# Reshaping a minibinder for a Nocardia lectin domain

The target is a ricin B lectin domain-containing protein from Nocardia, possibly just one domain of it.

Target sequence: MIVSAVAGTVVGAAPAQAEFAYWLMYNRGNGQCMTIENDPHNAVGGTARFAPCNANDRRQWWLRATTGPDTIAFSTHDLTRGKHQCIENAAGGWGLAFLGDCDSGNYKQNFTLEYVFFPDGKASTVYKAALDTRRLSVPSAAGTSYVTIRDGFANEDARMQWDQLPTP

Starting binder: LKGVDRSKFTDDELVILELIDDAENYLAQGGKGLDEKQQKISYRLLKDSLKKAKKSPNFSDEIIETMKNLLKEMKKDGKKRFGL

Computed backbone of the complex, before any changes:
Amino acid sequence: MIVSAVAGTVVGAAPAQAEFAYWLMYNRGNGQCMTIENDPHNAVGGTARFAPCNANDRRQWWLRATTGPDTIAFSTHDLTRGKHQCIENAAGGWGLAFLGDCDSGNYKQNFTLEYVFFPDGKASTVYKAALDTRRLSVPSAAGTSYVTIRDGFANEDARMQWDQLPTP
Amino acid sequence: LKGVDRSKFTDDELVILELIDDAENYLAQGGKGLDEKQQKISYRLLKDSLKKAKKSPNFSDEIIETMKNLLKEMKKDGKKRFGL
């Protein structure tokens, strides 16, 4: 469920009673959750990774922040140098999901949503990078610890299908 | 990274192969798509991956030489485009 958010950037700390909700981002292709690397030496320039889902690990807490009429960004819970980090696309042949300082004016942090519906009435979400053809994914059947933004999937491929799991 | 049999590699080693593939694609496209920060991260990751690959019996001398050449080309790219 997408929670309605006021238009604008997700910058700075909000009170605990704010309307923002954080979620684990679960990938159906590998059964793991998107996380940041918690290495303080490397925190500014890292990439998104996968880890076994752990709702108590704040490194796995993501806000789907509204960035436009049809777009969202994925913002971290914790701050790095006073700023939330956002999933950021790099165009061209490099398919990693990078982290950058959240910036509502940076379209490389924007994703559009597409829904996949299942016979039992449940749904999953595909996140397409804005102004791009590539999707947030895990591209290898053998698995990888890196989250990617890549093409090459069949329409119903679980490797680009994401579910929101609750945090406490 | 044509013709490499991936069935021999561990999961950690497969990550290295994917980074090699990404670097090859990036350079083949003339270095488009990465900003300065992302280029530095990518170079660092590939460099660290070479150190790991040198210690593994699964990485042939041909693959190691490919990685060395990719790092050389990525360093040139960073200097040319970003003054790194």
């Amino acid at each position: 469920m997408i929670v309605s958010a006021v238009a604008g950037t997700v910058v700075g700390a909000a009170p605990a009673q704010a309307e923002f909700a954080y979620w684990l981002m679960y990938n159906r292709g590998n059964g793991q959750c998107m996380t940041i690397e918690n290495d303080p030496h490397n925190a500014v320039g890292g990439t998104a990774r996968f880890a076994p889902c752990n709702a108590n690990d704040r490194r796995q807490w993501w806000l789907r922040a509204t960035t436009g009429p049809d777009t969202i960004a994925f913002s971290t819970h914790d701050l790095t140098r006073g700023k939330h980090q956002c999933i950021e696309n790099a165009a061209g042949g490099w398919g990693l999901a990078f982290l950058g300082d959240c910036d509502s004016g940076n379209y490389k942090q924007n994703f559009t949503l597409e829904y996949v519906f299942f016979p039992d009435g449940k749904a999953s979400t595909v996140y397409k990078a804005a102004l791009d053809t590539r999707r947030l994914s895990v591209p290898s059947a053998a698995g990888t610890s890196y989250v990617t933004i890549r093409d090459g999937f069949a329409n119903e491929d679980a490797r680009m299908q994401w579910d929101q799991l609750p945090t406490p | 990274l044509k013709g490499v049999d991936r069935s021999k590699f561990t999961d950690d080693e497969l990550v290295i192969l994917e980074l090699i593939d990404d670097a090859e694609n990036y350079l083949a496209q003339g270095g488009k798509g990465l900003d300065e920060k992302q280029q530095k991260i990518s170079y660092r990751l590939l460099k660290d991956s070479l150190k790991k690959a040198k210690k593994s019996p699964n990485f042939s001398d041909e693959i190691i030489e490919t990685m060395k050449n990719l790092l050389k080309e990525m360093k040139k790219d960073g200097k040319k485009r970003f003054g790194l």

This 84-residue minibinder rests mainly on its first two helices. Its Asp22, Ala23, Tyr26, Leu34, Ser42 and Met74 surround the target's Trp94, while its Leu34, Gln38 and Ile41 cover the target's Phe98. All structures and binding outcomes here are computed predictions, not measurements.

Each trial mutates the parent, the best design so far. Mutated residues are always the binder's, and the residues they contact are the target's.

## V15W+Q38T

Val15 lies against Tyr146, and Gln38 hydrogen bonds to Glu88 while touching Ala90 and Phe98. Is V15W+Q38T an upgrade?

No, a predicted downgrade, with no reliable binding pose. Tryptophan may crowd its site, or threonine may be too short to replace glutamine.

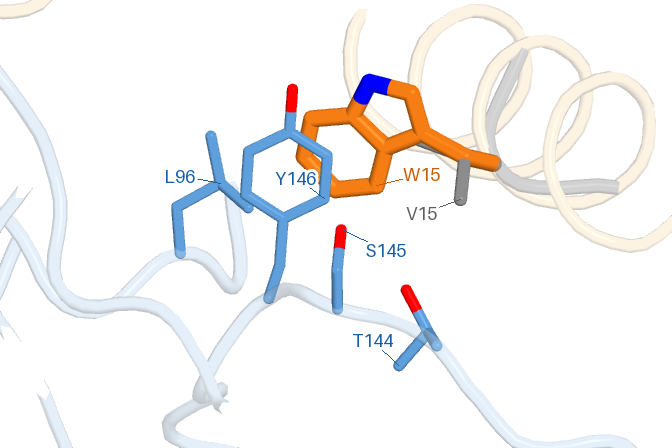
V15W, overlaid on the parent's pose near the target's Leu96 and Tyr146, with the old side chain gray, the new one orange and target residues blue. Dashes in these pictures mark polar contacts in a single prediction; the text goes by what most predictions agree on, which may be fewer bonds.

## V15N+K37R

Val15 touches Tyr146. Lys37 contacts Val44, bonding to its backbone, but sits near the similarly charged Arg81. Is V15N+K37R likely to hurt the interaction?

No, it should help, and this becomes the parent. Asn15 stays on Tyr146, which the binder's Leu19 now also touches, and Arg37 bonds to the backbone of Leu99. Arginine's reach may suit this strand, though either mutation could be responsible.

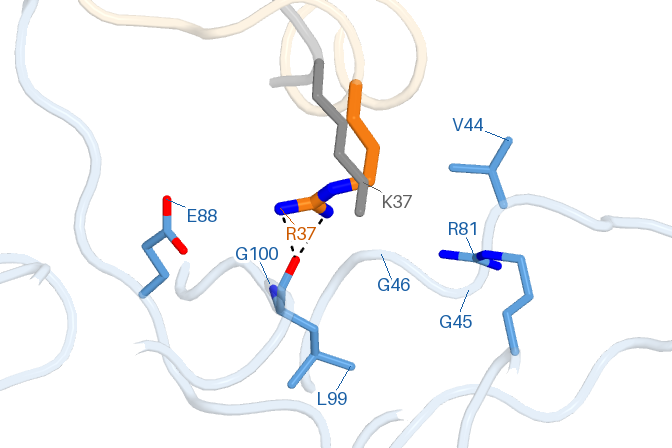
K37R among the target's Val44, Arg81, Glu88 and Leu99.

## Y26N+Q38Y

Tyr26 rests on Trp94, and Gln38 bonds to Glu88 beside Phe98. Does Y26N+Q38Y improve binding?

No, a regression is predicted. Asn26 touches Trp94 and bonds to the backbone of Gly92. Tyr38 keeps the Glu88 bond and reaches Gly100, but the binder's Gly33 loses its backbone bond to Ala91. The new contacts may not repay that loss and the removal of a ring from Trp94.

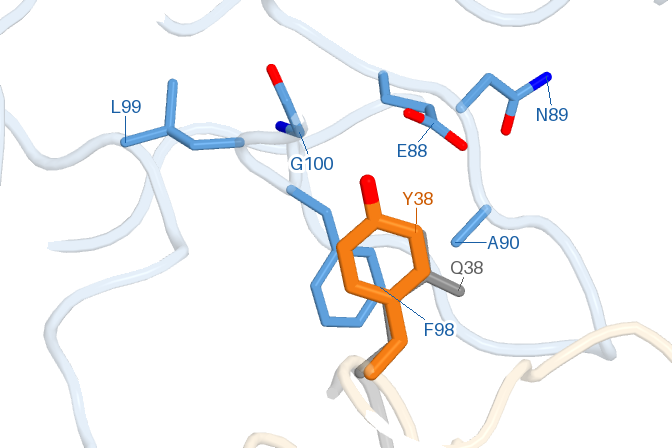
Q38Y beside the target's Glu88, Phe98 and Gly100.

## L19F+D35T+Q38K

Leu19 touches Leu96 and Tyr146, Asp35 sits near the likewise negative Glu88, and Gln38 bonds to that glutamate. Is this trio an upgrade?

No, a large predicted downgrade. Phe19 keeps both partners, Thr35 has no lasting contact, and Lys38 forms a salt bridge with Glu88. The binder's Leu34 slips off Phe98, however, so better charge pairing may have come at the expense of packing.

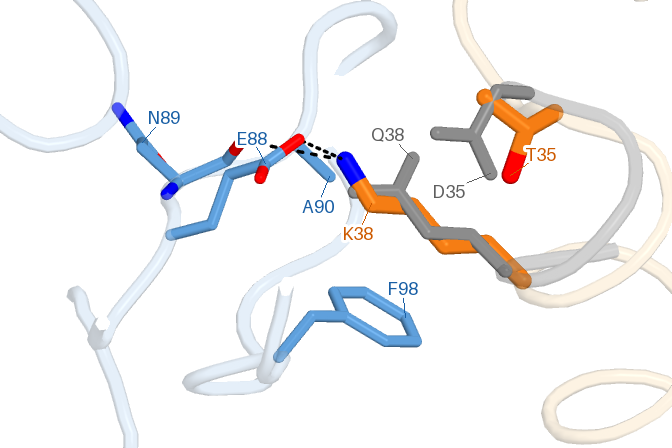
Q38K and D35T near the target's Glu88 and Phe98.

## E18I+R37A+R44Y

Glu18 touches Pro139, bonds to Ser140 and forms a salt bridge with Arg150. Arg37 bonds to Leu99's backbone, and Arg44 grazes Val44. Are these mutations likely to hurt?

No, predicted binding stays about the same, and the parent is kept. Ile18 retains Pro139, Ala37 touches Val44, Tyr44 meets His41, and the binder's Ile41 gains Asn42. New packing may offset the lost polar bonds.

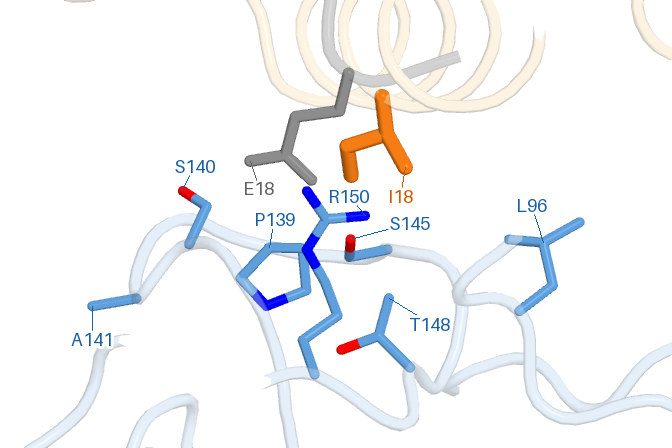
E18I near the target's Pro139, Ser140 and Arg150.

## D12A+N15T+Q38M

Asp12 brushes Thr144, Asn15 touches Tyr146, and Gln38 bonds to Glu88. Does this variant improve binding?

No, it is predicted to be neither better nor worse, so the parent stays. Ala12 has no steady partner, Thr15 keeps Tyr146, and Met38 lies along Glu88, Ala90 and Phe98. A flexible, uncharged chain of similar length can apparently stand in for glutamine without its hydrogen bond.

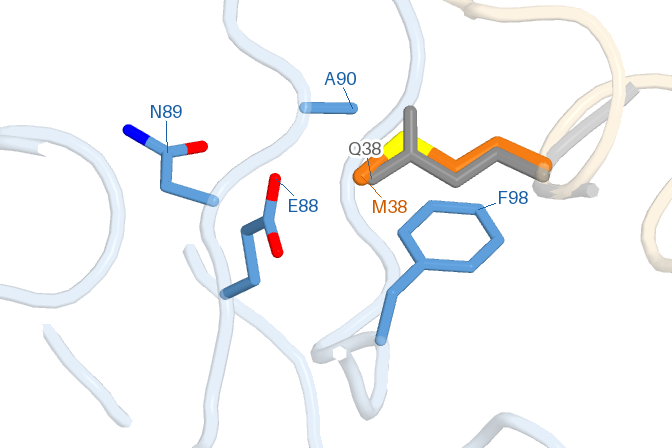
Q38M beside the target's Glu88, Ala90 and Phe98.

## D22I+L34K

Asp22 rests against Trp94, and Leu34 spans Trp94 and Phe98. Is D22I+L34K an upgrade?

No, a steep predicted downgrade, with no dependable pose. Lysine brings charge to an aromatic patch, while isoleucine removes an acid near the target's Arg150. Either could be costly.

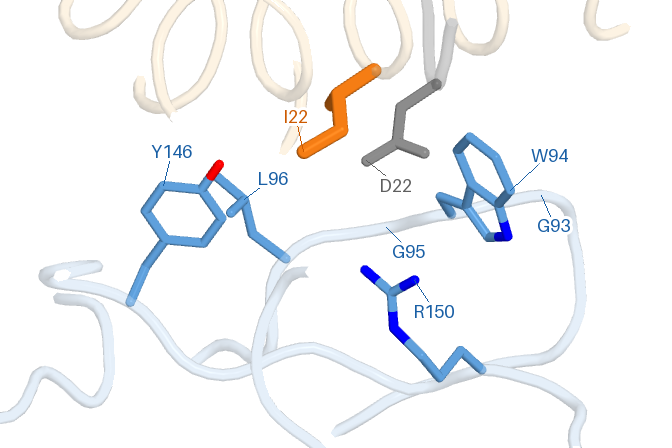
D22I near the target's Trp94 and Arg150.

## E18I+L34W+R37Y

Glu18 engages Pro139, Ser140 and Arg150, Leu34 touches Trp94 and Phe98, and Arg37 bonds to Leu99's backbone. Is this combination likely to hurt?

Yes, it likely hurts badly, and no convincing pose emerges. E18I was tolerated in other company, so suspicion falls on the two new rings, which may not fit.

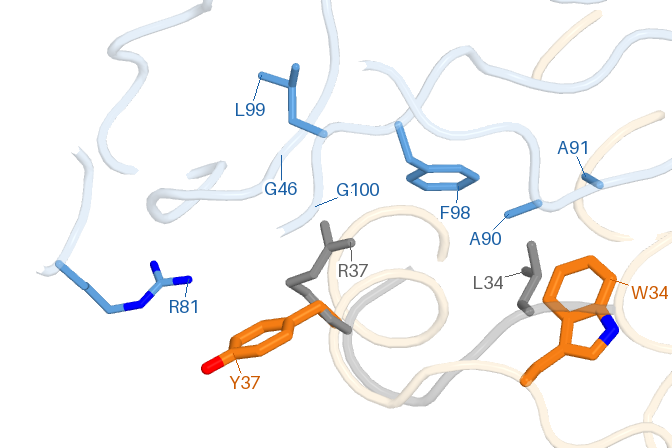
R37Y and L34W around the target's Phe98 and Leu99.

## N15W+L45H

Asn15 and Leu45 both touch Tyr146. Does N15W+L45H improve binding?

No, the prediction is a regression. Trp15 spreads over Leu96, Pro139, Tyr146 and Thr148, and His45 touches Leu96 and Tyr146. The binder's Leu19 loses both Leu96 and Tyr146, suggesting that the rings displace existing packing.

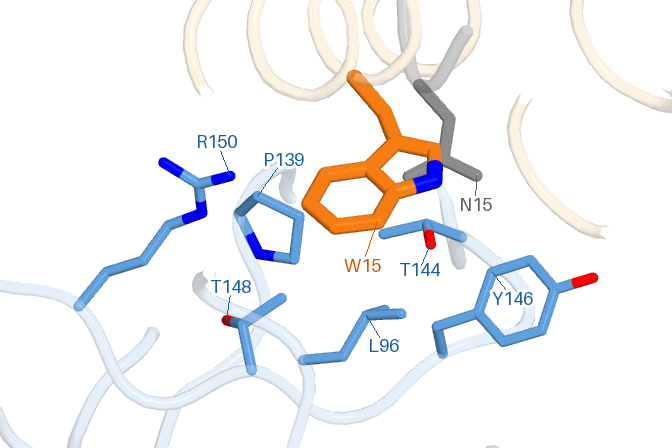
N15W among the target's Leu96, Pro139, Tyr146 and Thr148.

## N25S+L45V

Asn25 lies against Gly93, and Leu45 against Tyr146. Is N25S+L45V an upgrade?

Yes, a predicted upgrade, and it becomes the parent. Ser25 makes no steady contact, but Val45 touches both Leu96 and Tyr146. The binder's Asp12 now bonds to Thr144's backbone, and its Asn15 reaches Pro139. Smaller side chains may let the helices settle more snugly.

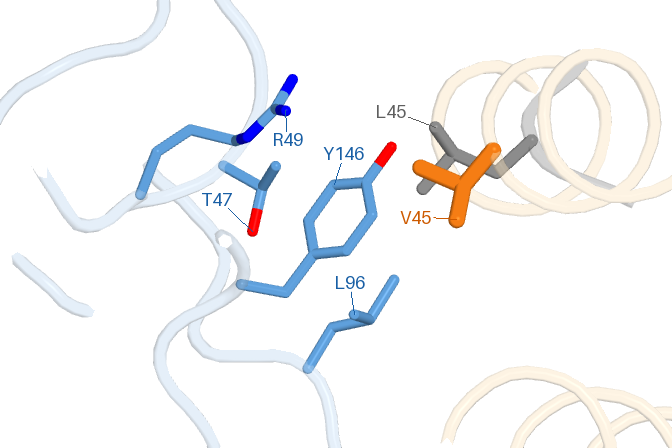
L45V beside the target's Leu96 and Tyr146.

## D21E+D48K

Neither Asp21 nor Asp48 has a lasting target contact. Is D21E+D48K likely to hurt?

No, the modelled interaction hardly changes, and the parent stands. Glu21 remains free and Lys48 only skims Asn42 and Val44, while the binder's Arg44 loses a salt bridge to Glu37. Both mutated positions seem peripheral.

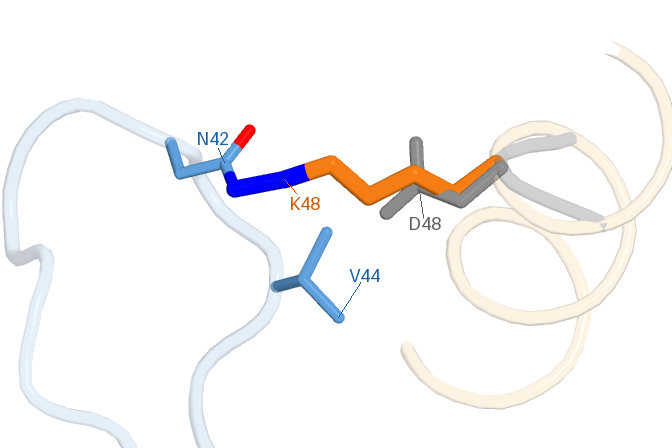
D48K near the target's Asn42 and Val44.

## D12M+V45T

Asp12 bonds to Thr144's backbone, and Val45 touches Leu96 and Tyr146. Does D12M+V45T improve binding?

No, a computed regression. Met12 loses the bond and merely brushes Gly143. Thr45 keeps valine's partners but brings a hydroxyl to a largely nonpolar patch. Either change could account for the drop.

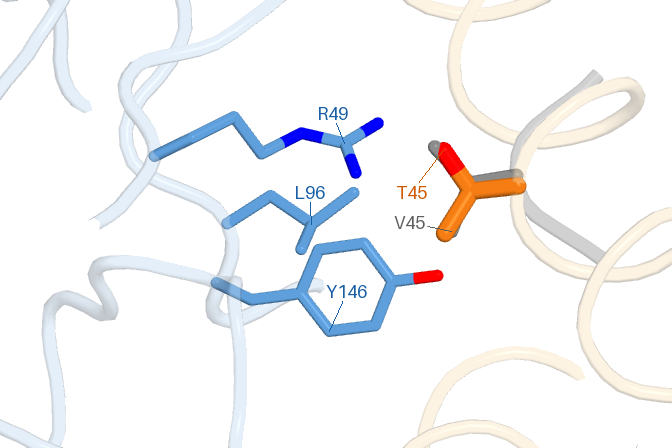
V45T beside the target's Leu96 and Tyr146.

## E18P+R37N

Glu18 bonds to Ser140 and pairs with Arg150. In this parent, Arg37 touches Val44, forms a salt bridge with Glu88 and bonds to Leu99's backbone. Is E18P+R37N an upgrade?

No, a predicted downgrade. Pro18 still contacts Arg150, but Asn37 hardly reaches Leu99. Both salt bridges vanish, as does the bond from the binder's Asp12 to Thr144. Since an earlier variant tolerated replacing both residues, proline's distortion of the helix may contribute.

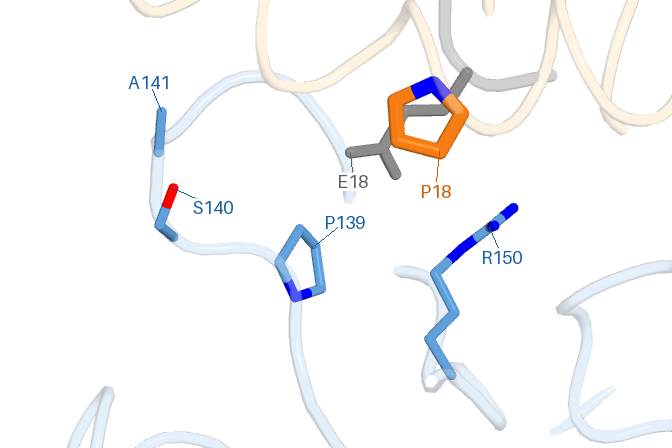
E18P near the target's Ser140 and Arg150.

## N15D+Q29A+M74F

Asn15 touches Pro139 and Thr144 and bonds to Ala141's backbone. Gln29 grazes Gly92, and Met74 rests on Trp94. Are these mutations likely to hurt?

No, they should help, and the variant becomes the parent. Asp15 bonds to Ser145's side chain and backbone, Ala29 sits free, and Phe74 stays on Trp94. The binder's Glu18 gains Pro139 and a bond to Ser140's backbone. A firmer hold on this loop and aromatic packing on Trp94 are both plausible contributors.

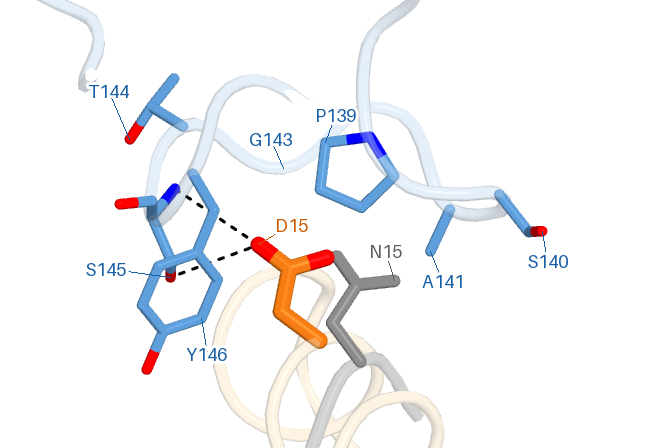
N15D beside the target's Pro139, Gly143 and Ser145.

## D22H+A23Y+L34Y

Asp22 touches Trp94, bonds to Gly95's backbone and pairs with Arg150. Ala23 also touches Trp94, and Leu34 spans Trp94 and Phe98. Does this variant improve binding?

No, a severe regression is predicted. His22 keeps Trp94 but loses the salt bridge, Tyr23 only skims Leu96, and Tyr34 trades Trp94 for Ala90. The binder's Gly33 also loses Ala91. The rings probably disrupt the close fit around the target's tryptophan.

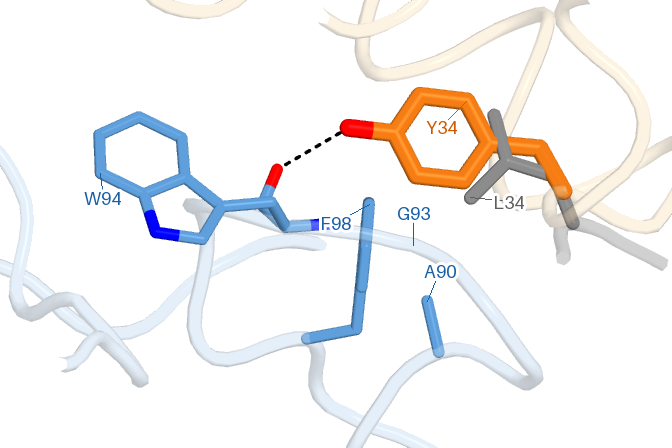
L34Y near the target's Ala90, Trp94 and Phe98.

## D11H+G33A+R37M

Asp11 brushes Ala141 and Gly143, Gly33 bonds backbone to backbone with Ala91, and Arg37 holds Glu88 and Leu99. Is D11H+G33A+R37M an upgrade?

No, a predicted downgrade. His11 gains a bond to Ala141's backbone, but Ala33 loses its bond and Met37 touches only Val44. The binder's Gln38 also lets go of Asn89. Together, these losses probably loosen this edge of the interface.

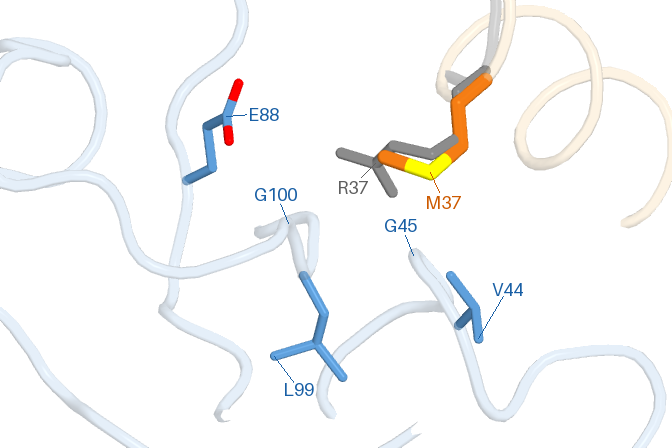
R37M near the target's Val44, Glu88 and Leu99.

## What this target wants

The best design carries V15D+N25S+Q29A+K37R+L45V+M74F. It has a confidently modelled interface and is predicted to bind far better than the start.

Final binder: LKGVDRSKFTDDELDILELIDDAESYLAAGGKGLDERQQKISYRVLKDSLKKAKKSPNFSDEIIETMKNLLKEFKKDGKKRFGL

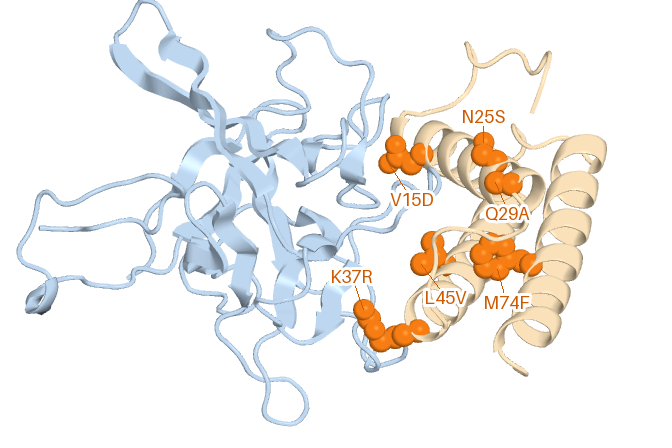
The final complex, with the target pale blue, the binder pale orange and side chains changed from the start shown as orange spheres.

Mutations always came in groups, so the role of any single position is an inference.

At the center, the predictions favor close packing on the target's Trp94 and Phe98, supplied by the binder's Ala23, Tyr26, Leu34, Ile41, Ser42, Leu46 and Phe74. Every variant replacing the binder's Leu34 or Asp22 is predicted to be much worse. Against the target's Leu96 and Tyr146, the preference is for modest nonpolar side chains, the binder's Leu19 and Val45.

Around this core, the predictions favor polar anchors. The binder's Asp12 and Asp15 grip the target's Thr144 and Ser145, and its Glu18 and Asp22 pair with the target's Arg150. On the other side, its Gly33 holds the target's Ala91, while its Arg37 and Gln38 engage the target's Glu88 and nearby backbone. Some anchors appear replaceable, including Gln38 by methionine.

The predictions discourage rings at binder positions 15, 23 and 34, lysine at 34 or 38, proline at 18, and polar side chains at 45. Extra contacts seem to offer little when they displace the packing already there.